# Reading an antibody interface, substitution by substitution

The surface this antibody covered was largely polar: a long target loop rich in amide and acidic side chains, a neighbouring helix bearing arginines, and a second loop off to one side. It belonged to a reverse transcriptase zinc-binding domain-containing protein from Solanoideae, and our binder was an Fv, a pair of heavy and light variable domains.

Target sequence: MISNTARPKAVFIMWLQLQLQDKLLTKDRLLKWESKVEPQCMLCQNEDETRDHLFVKCAYTRRLWVGLATWMQMSYDIGGNWQHHLAWVLKNAKEKTIRAQIFKIVYAEAVYALWIERNQRVFEQRTNGVDRIIRTIAFICNVRASSKTSPLVQSWLV

Starting Fv: VH: QVQLVQSGAEVKKPGASVKVSCKASGYSSTSGRMHWVRQAPGQGLEWMGWISFSSGYTNYAQKFQGRVTMTRDTSISTAYMELSRLRSDDTAVYYCARFPPPDYIYVYNAFLYWGQGTLVTVSS VL: DIQMTQSPSSLSASVGDRVTITCRASQSIDDFLNWYQQKPGKAPKLLIYAASYLASGVPSRFSGSGSGTDFTLTISSLQPEDFATYYCQQHAGRTYTFGQGTKVEIK

The predicted pose of the binder on its target:
């Protein structure tokens, strides 16, 4: 059992393993077993839910990645597919810099927040906008890495 | 430059069916949903349902269950709305409408794109 | 289905006036509320999405506010081109519904 205080690196590695093995129970996988599952992505309400959609192609999710990338002073390819996204993640996570450490924390928190938001919309009909999620992640990043955090983390709140 | 172009006006008798088409350009033929919204003369907007281009899955407003059928042909980026057993109170302008595509992040969850409307008149 | 009730059904105002239109949902819809403008013979045009965000190209005199059940569209200084009918629309439920519309006439 992994505690809710698990380190962001451990969460990041676990997420990569789940994505590479395609183990998340997205609606497209559930439809292989259940004929009554409504396929709608509840984040964007415009597409069917797949792993690739939920984490990369969804308009809601693209706003999240663009917002976080802008905050971290990185570029992000809005039109990219799953492979472009994974390449972006690996490129920015591989270095031993403070920016790469912040990136890993932000990425893990974003993946977790997306899955939680999706579940809240699917099962509990509660919603948060993208901007609230971005601000929450920025706050968590400030608290967790404040001794080495760039001043830009705090100025991004505009 | 997304455009939605609908088929032309139609005159039908009660009891007949009508099938309105909506061709999308500047939008992926395999992504997103096409919504249908109608407006009777002098009245407000009434949502009828949507169809998914990728899966063909449909969701209809309760009022139209059993009378409406939505289909799509992804090879020509066209959606169709068929309404059967027409009544005089089905006289309306029928619009197709869409949310922005996934890579347009400046507006979301809203009908940014509308067809020009198709007048369907039901009279004896 | 979630019912949307707009008020007023019509109003008259002068150029330069502040105009306020309200929309009430029969249950909480968070910020899943859009506003549209429609002129005679034309398709609706998106003004506001997510209760408060201006769509691209919409003049800043338009603003939206509210969350939950009560929402407001405001035109801060009415212009001649703002003659139209305005609709709110929810997308929180399984079905989508529009308010009945508010016709804005300029004296």
């Amino acid at each position: 059992m992994i505690s809710n205080t698990a380190r962001p690196k451990a969460v990041f590695i676990m997420w990569l393993q789940l994505q590479l093995q395609d183990k998340l129970l997205t609606k497209d996988r559930l439809l292989k077993w259940e004929s009554k599952v409504e396929p709608q992505c509840m984040l964007c309400q415009n597409e069917d839910e797949t792993r690739d959609h939920l984490f990369v192609k969804c308009a809601y999710t693209r706003r999240l990645w663009v917002g976080l990338a802008t905050w971290m002073q990185m570029s992000y390819d809005i039109g990219g597919n799953w492979q472009h996204h994974l390449a972006w993640v690996l490129k920015n996570a591989k270095e031993k810099t403070i920016r790469a450490q912040i990136f890993k924390i932000v990425y893990a928190e974003a993946v977790y927040a997306l899955w939680i938001e999706r579940n809240q919309r699917v099962f509990e009909q509660r919603t948060n906008g993208v901007d609230r999620i971005i601000r929450t992640i920025a706050f968590i990043c400030n608290v967790r890495a404040s001794s080495k955090t760039s001043p830009l983390v705090q100025s991004w709140l505009v | 430059q997304v455009q939605l172009v609908q088929s032309g006006a139609e005159v039908k008798k009660p009891g007949a069916s009508v099938k309105v088409s909506c061709k999308a350009s500047g939008y992926s033929s395999t992504s997103g949903r096409m919504h249908w919204v109608r407006q009777a003369p002098g009245q407000g907007l009434e949502w009828m349902g949507w169809i998914s281009f990728s899966s063909g899955y449909t969701n209809y407003a309760q009022k139209f269950q059993g009378r409406v059928t939505m289909t799509r042909d992804t090879s020509i980026s066209t959606a169709y709305m068929e309404l059967s057993r027409l009544r005089s109170d089905d006289t309306a302008v029928y619009y197709c409408a869409r949310f922005p595509p996934p890579d347009y992040i400046y507006v979301y969850n809203a009908f940014l794109y509308w067809g020009q409307g198709t007048l369907v008149t039901v009279s004896s | 289905d979630i019912q949307m009730t707009q008020s007023p059904s019509s109003l008259s105002a002068s150029v330069g006036d502040r105009v306020t239109i309200t929309c009430r949902a029969s249950q909480s819809i968070d910020d899943f509320l859009n506003w549209y403008q429609q002129k005679p013979g034309k398709a609706p045009k998106l003004l506001i999405y997510a209760a408060s965000y201006l769509a691209s190209g919409v003049p800043s005199r338009f603003s939206g506010s509210g969350s939950g059940t009560d929402f407001t569209l405001t035109i801060s200084s009415l212009q001649p081109e703002d003659f139209a009918t305005y609709y709110c629309q929810q997308h929180a439920g399984r079905t989508y519904t529009f308010g009945q519309g508010t016709k804005v006439e300029i004296k």

Every structure and change in binding that follows came from a computational prediction, and none from an experiment. I'll prefix heavy-chain residues with H: and light-chain residues with L:, leaving target residues bare; numbering runs sequentially along each chain. Each mutant was built on, and compared with, the best design so far, the incumbent.

## H:G32P

We began in CDR-H1, where the backbone of H:G32 hydrogen-bonded to E47. Proline here was predicted to be strongly deleterious. The mutant could not be placed reliably on the target. Proline has no amide hydrogen and cannot adopt many of glycine's conformations, so it may have distorted this stretch of backbone.

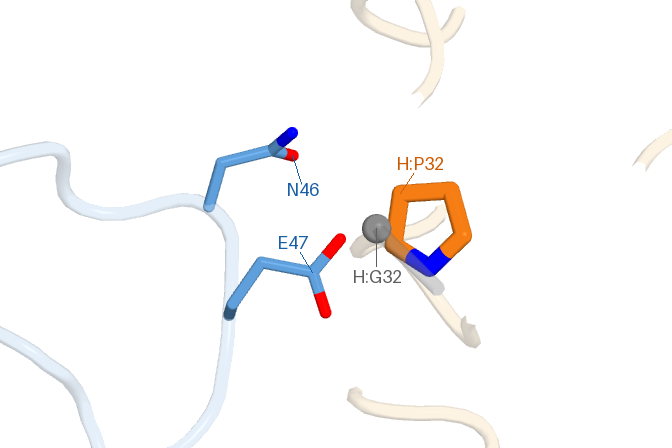
H:G32P beside N46 and E47, with the old side chain gray, the new one orange and target residues blue, as in all the close-ups. These views use one predicted model apiece and draw its polar contacts as dashes; only those that persist from model to model count as bonds in the text.

## L:Y96W

Over in CDR-L3, L:Y96 only grazed Q40 and Q45. With tryptophan in its place, predicted affinity hardly moved, and the starting design stayed. The larger ring rested against Q45, but H:N109 lost its hydrogen bond to the C44 backbone. Perhaps gain and loss cancelled.

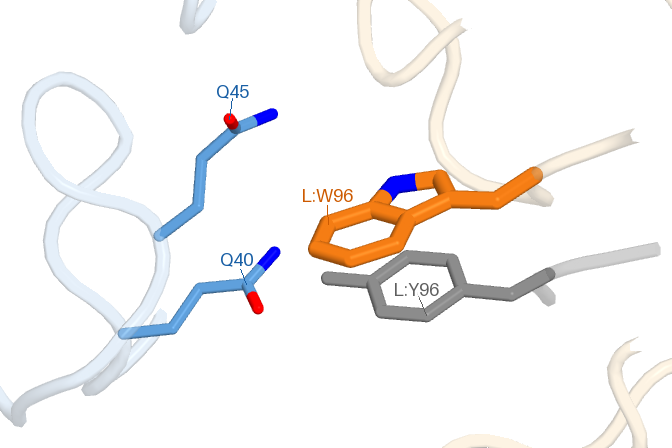
L:Y96W with Q40 and Q45.

## H:P100S

H:P100, in CDR-H3, hydrogen-bonded to N46 through its backbone. Changing it to serine was predicted to weaken binding sharply, and no dependable complex emerged. Notice that serine offers the same backbone carbonyl. What went missing was probably the ring's rigidity, which may have held the loop in shape.

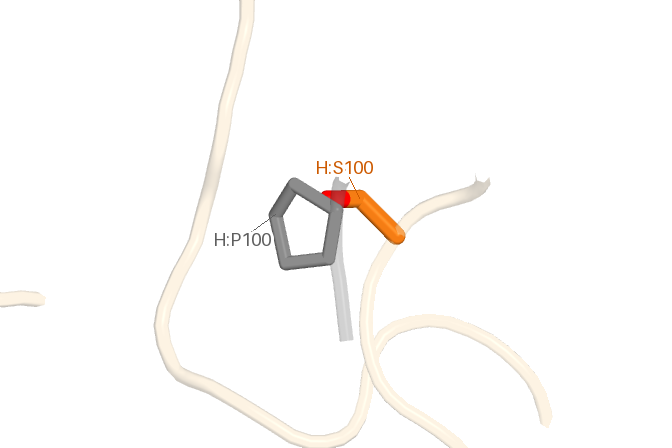
H:P100S, with no target residue near enough to be drawn.

## H:Y108P

Further along that loop, H:Y108 lay against R63. Predicted affinity was far lower for the proline mutant, whose position on the target was uncertain. The substitution removed an aromatic surface and constrained the backbone, and either could have been responsible.

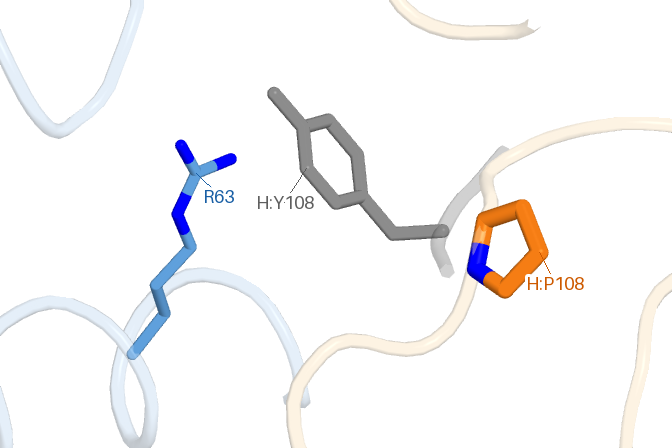
H:Y108P next to R63.

## H:P102D and H:Y108F

Now consider two substitutions together. H:P102 had skimmed E47, K57, A59 and R62, while H:Y108, as we saw, lay against R63. The pair was predicted to be beneficial, and this mutant became the incumbent.

H:D102 formed a salt bridge with R62, and H:F108 nestled among A59, Y60, R63 and V130. H:I105 also reached A59 and L:D30 bonded to the T127 backbone, although the hydrogen bonds from H:S55 to D48 and from L:Y53 to D131 disappeared. An acid suits an arginine neighbour, and a ring without a hydroxyl is easier to bury. Both explanations are plausible, but neither substitution was tried alone.

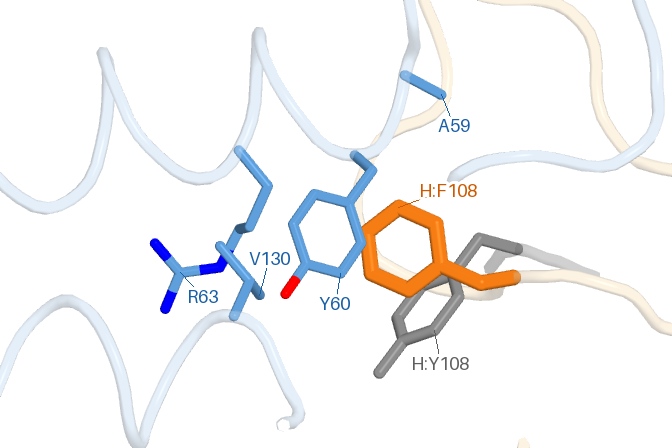
H:Y108F among A59, Y60, R63 and V130.

## L:F32L

In CDR-L1, L:F32 pressed against R121 and T127. Leucine was predicted to strengthen binding, so it was carried forward alongside H:D102 and H:F108.

The leucine itself merely brushed R121, T127, N128 and G129. The gains were in the heavy chain: H:R33 met Q45, H:W50 met Q40, and the H:I105 backbone hydrogen-bonded to R63. Meanwhile, H:I105 gave up its packing against A59 and R63, and the H:D102 salt bridge vanished. My inference is that removing a bulky ring let the whole Fv settle differently.

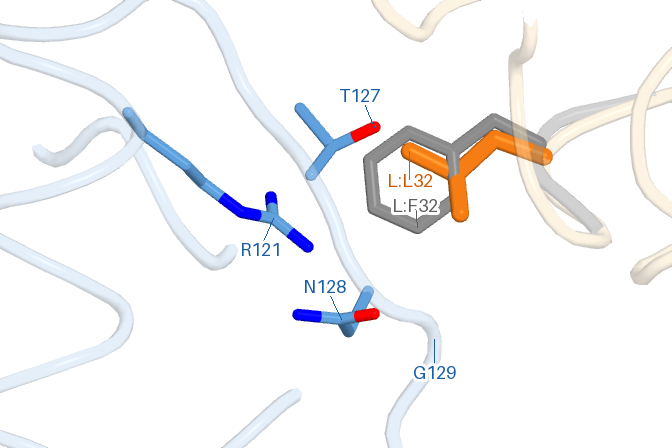
L:F32L near R121, T127, N128 and G129, with the old binder laid onto the new pose.

## L:Y49F and L:R94L

The framework residue L:Y49 had only a glancing contact with R63, whereas L:R94, in CDR-L3, formed a salt bridge with E38 and leaned on M42. When both were replaced, predicted affinity decreased steeply.

The Fv shifted, leaving L:F49 without a lasting contact and L:L94 against Q45. The contacts of H:Y27 with N46, H:R33 with Q45 and H:W50 with Q40 all went. I would suspect the lost charge pair with E38, though this double mutant could not establish that.

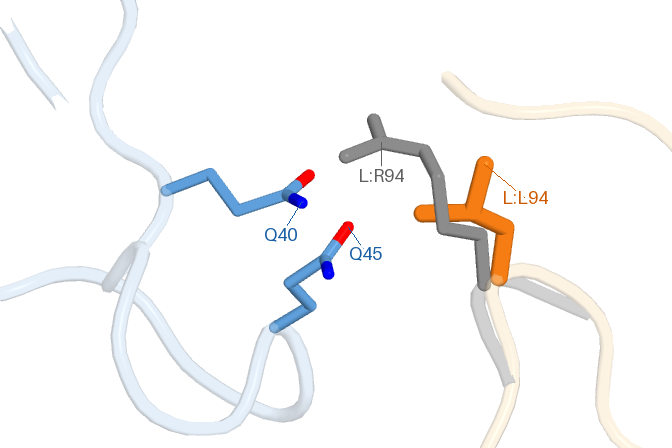
L:R94L with Q40 and Q45, the old binder laid onto the new pose.

## H:D103T and L:L32G

H:D103 sat against R62, and L:L32 lightly touched R121 and the loop from T127 to G129. This combination was predicted to be neutral and was not kept.

H:T103 just reached I78, and L:G32 had no consistent partner. Elsewhere, new contacts with C44, V122 and T127 came with losses at Q45, R63 and D131. That a glycine was tolerated fits the idea that L:L32 had helped by making room.

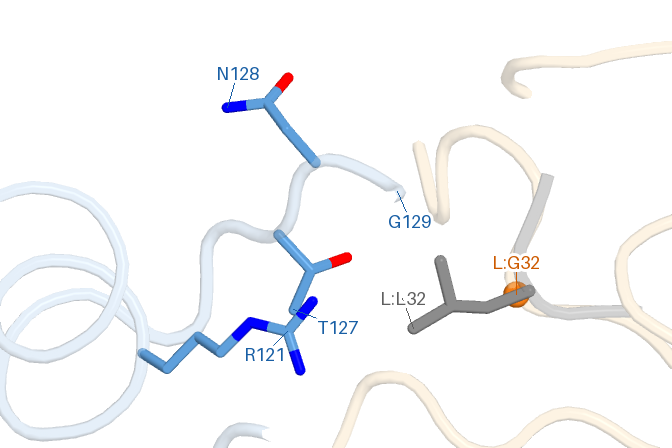
L:L32G with R121, T127, N128 and G129.

## L:D31F

L:D31 lay close to D131, one negative charge beside another. For the phenylalanine mutant, predicted affinity was much lower, and no trustworthy binding arrangement was found. Relieving a repulsion might have been expected to help, so the contacts did not explain this. Possibly a large hydrophobic ring fitted poorly against that polar patch.

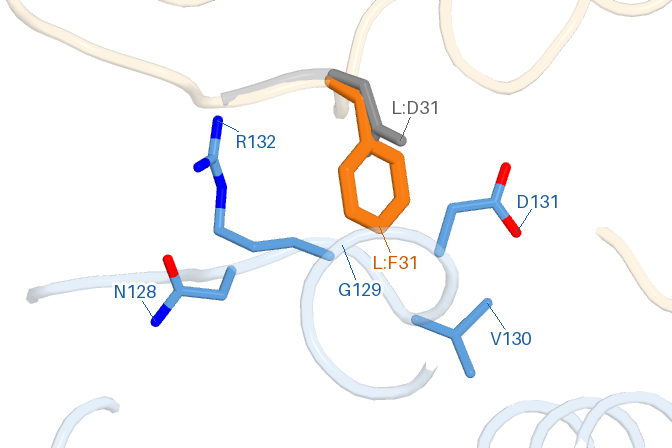
L:D31F beside N128, G129, V130, D131 and R132, with the mutant laid onto the earlier design's pose.

## H:D103E

We returned to H:D103, still against R62, and lengthened it by a methylene. Predicted affinity was essentially unchanged, and the incumbent remained. The glutamate made faint contact with R62 and I78. H:D102 gained a hydrogen bond to the A59 backbone, while H:R33 and L:H91 each loosened their hold on Q45. Taken with the threonine mutant, this suggested a permissive position.

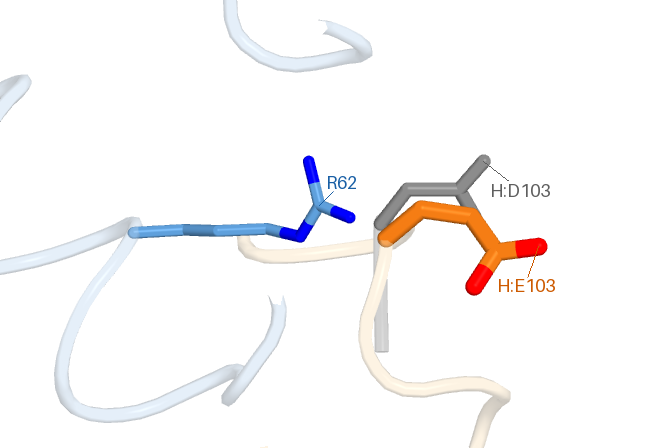
H:D103E next to R62.

## H:N109Y

H:N109 hydrogen-bonded to the backbone of C44. Tyrosine was predicted to be severely deleterious, leaving no credible model of the complex. Remember that the L:Y96W mutant had lost this same bond without a net penalty. The likelier trouble, then, was fitting a large ring into a space occupied by a small amide.

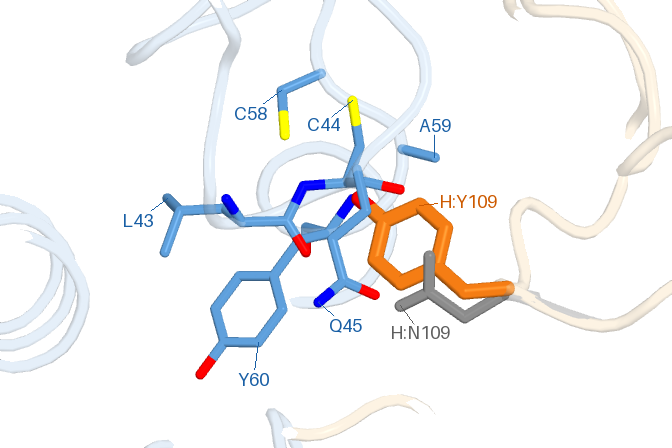
H:N109Y amid L43, C44, Q45, C58, A59 and Y60, with the mutant laid onto the earlier design's pose.

## H:F99H

The ring of H:F99 covered Q45 and N46. Exchanging it for histidine was predicted to weaken binding greatly, and the mutant had no well-defined placement. Histidine is aromatic too, but smaller and more polar. Even these polar target residues apparently favored a broad nonpolar face to lie against.

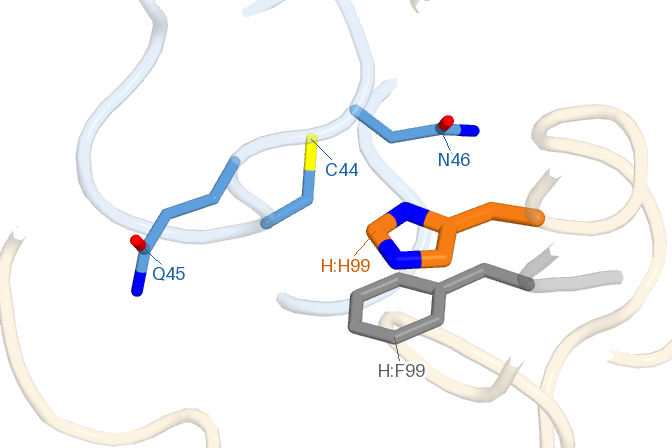
H:F99H with C44, Q45 and N46.

## H:Y104E and L:Y96W

H:Y104 had no persistent contact with the target, and L:Y96 was only just touching Q45. Together, the substitutions were predicted to be neutral, so neither was retained.

H:E104 grazed A59, and L:W96 again rested on Q45. H:I105 and H:Y106 packed against R63, and H:N109 against C44, but H:I105 lost its backbone bond to R63, and H:R33 and L:H91 lost contacts with Q45. Once again, the mutant seemed to have traded interactions without a net gain.

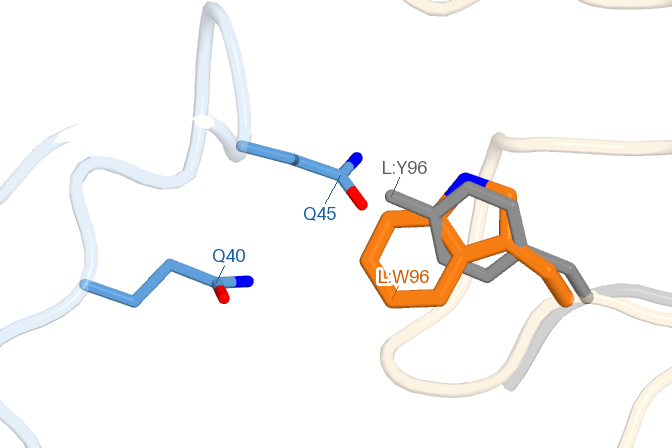
L:Y96W with Q40 and Q45.

## L:D30E

In the incumbent, L:D30 packed against N128 and R132, hydrogen-bonded to the G129 backbone and formed a salt bridge with R132. With glutamate, predicted affinity decreased dramatically.

The Fv moved, L:E30 held no stable contact, and H:W50 left Q40. Compare this with H:D103E, the same chemical change. Here the carboxylate served several partners at once, and the extra length probably put it out of register.

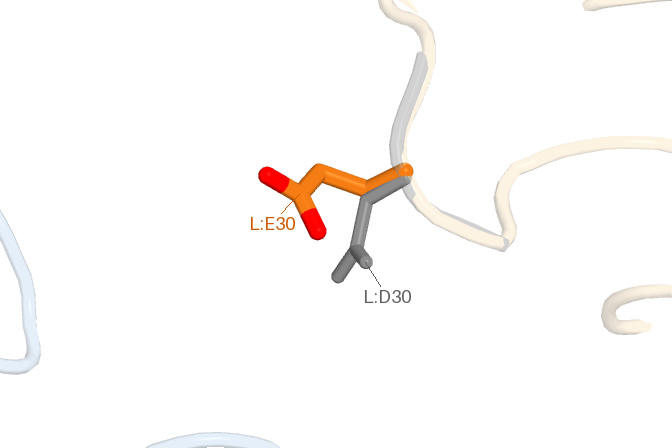
L:D30E, with the old binder laid onto the new pose and no target residue within drawing range.

## What the target asked of a binder

The best design carried H:P102D, H:Y108F and L:F32L. Its predicted affinity was far higher than that of the starting Fv, although the modelled interface was only moderately certain.

Final Fv: VH: QVQLVQSGAEVKKPGASVKVSCKASGYSSTSGRMHWVRQAPGQGLEWMGWISFSSGYTNYAQKFQGRVTMTRDTSISTAYMELSRLRSDDTAVYYCARFPPDDYIYVFNAFLYWGQGTLVTVSS VL: DIQMTQSPSSLSASVGDRVTITCRASQSIDDLLNWYQQKPGKAPKLLIYAASYLASGVPSRFSGSGSGTDFTLTISSLQPEDFATYYCQQHAGRTYTFGQGTKVEIK

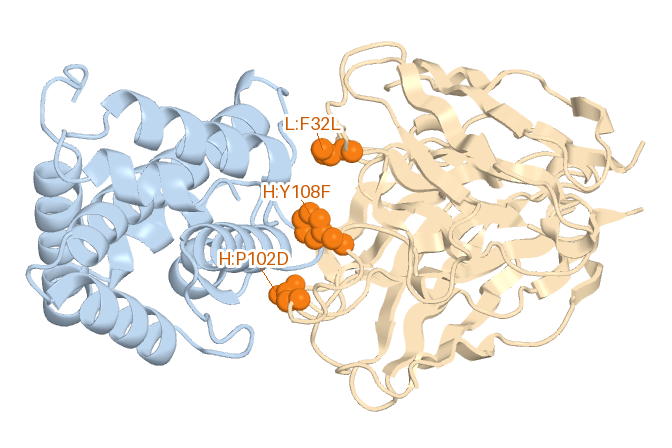
The whole final complex, with the target pale blue, the binder pale orange and side chains that differ from the start as orange spheres.

So what did the predictions favor? Along the loop from C44 to E47, they favored a nonpolar ring at H:F99, a compact polar side chain at H:N109, and the backbone shapes allowed by H:G32 and H:P100. H:Y27, H:R33 and L:H91 added hydrogen bonds there, though they were never substituted.

On the helix, they favored the aromatic H:F108 against A59, Y60 and R63, with H:I105 covering V66 and I78. The role of H:D102 stayed unclear, since it ended up near the like-charged E47 without its salt bridge. In the light chain, they favored a short acid at L:D30 facing R132, something smaller than phenylalanine at L:32, and probably a positive charge at L:R94 facing E38.

They argued against proline at H:32 or H:108, large rings at H:109 or L:31, histidine at H:99 and a longer acid at L:30. H:103, H:104 and L:96 appeared to offer more freedom, but little predicted gain.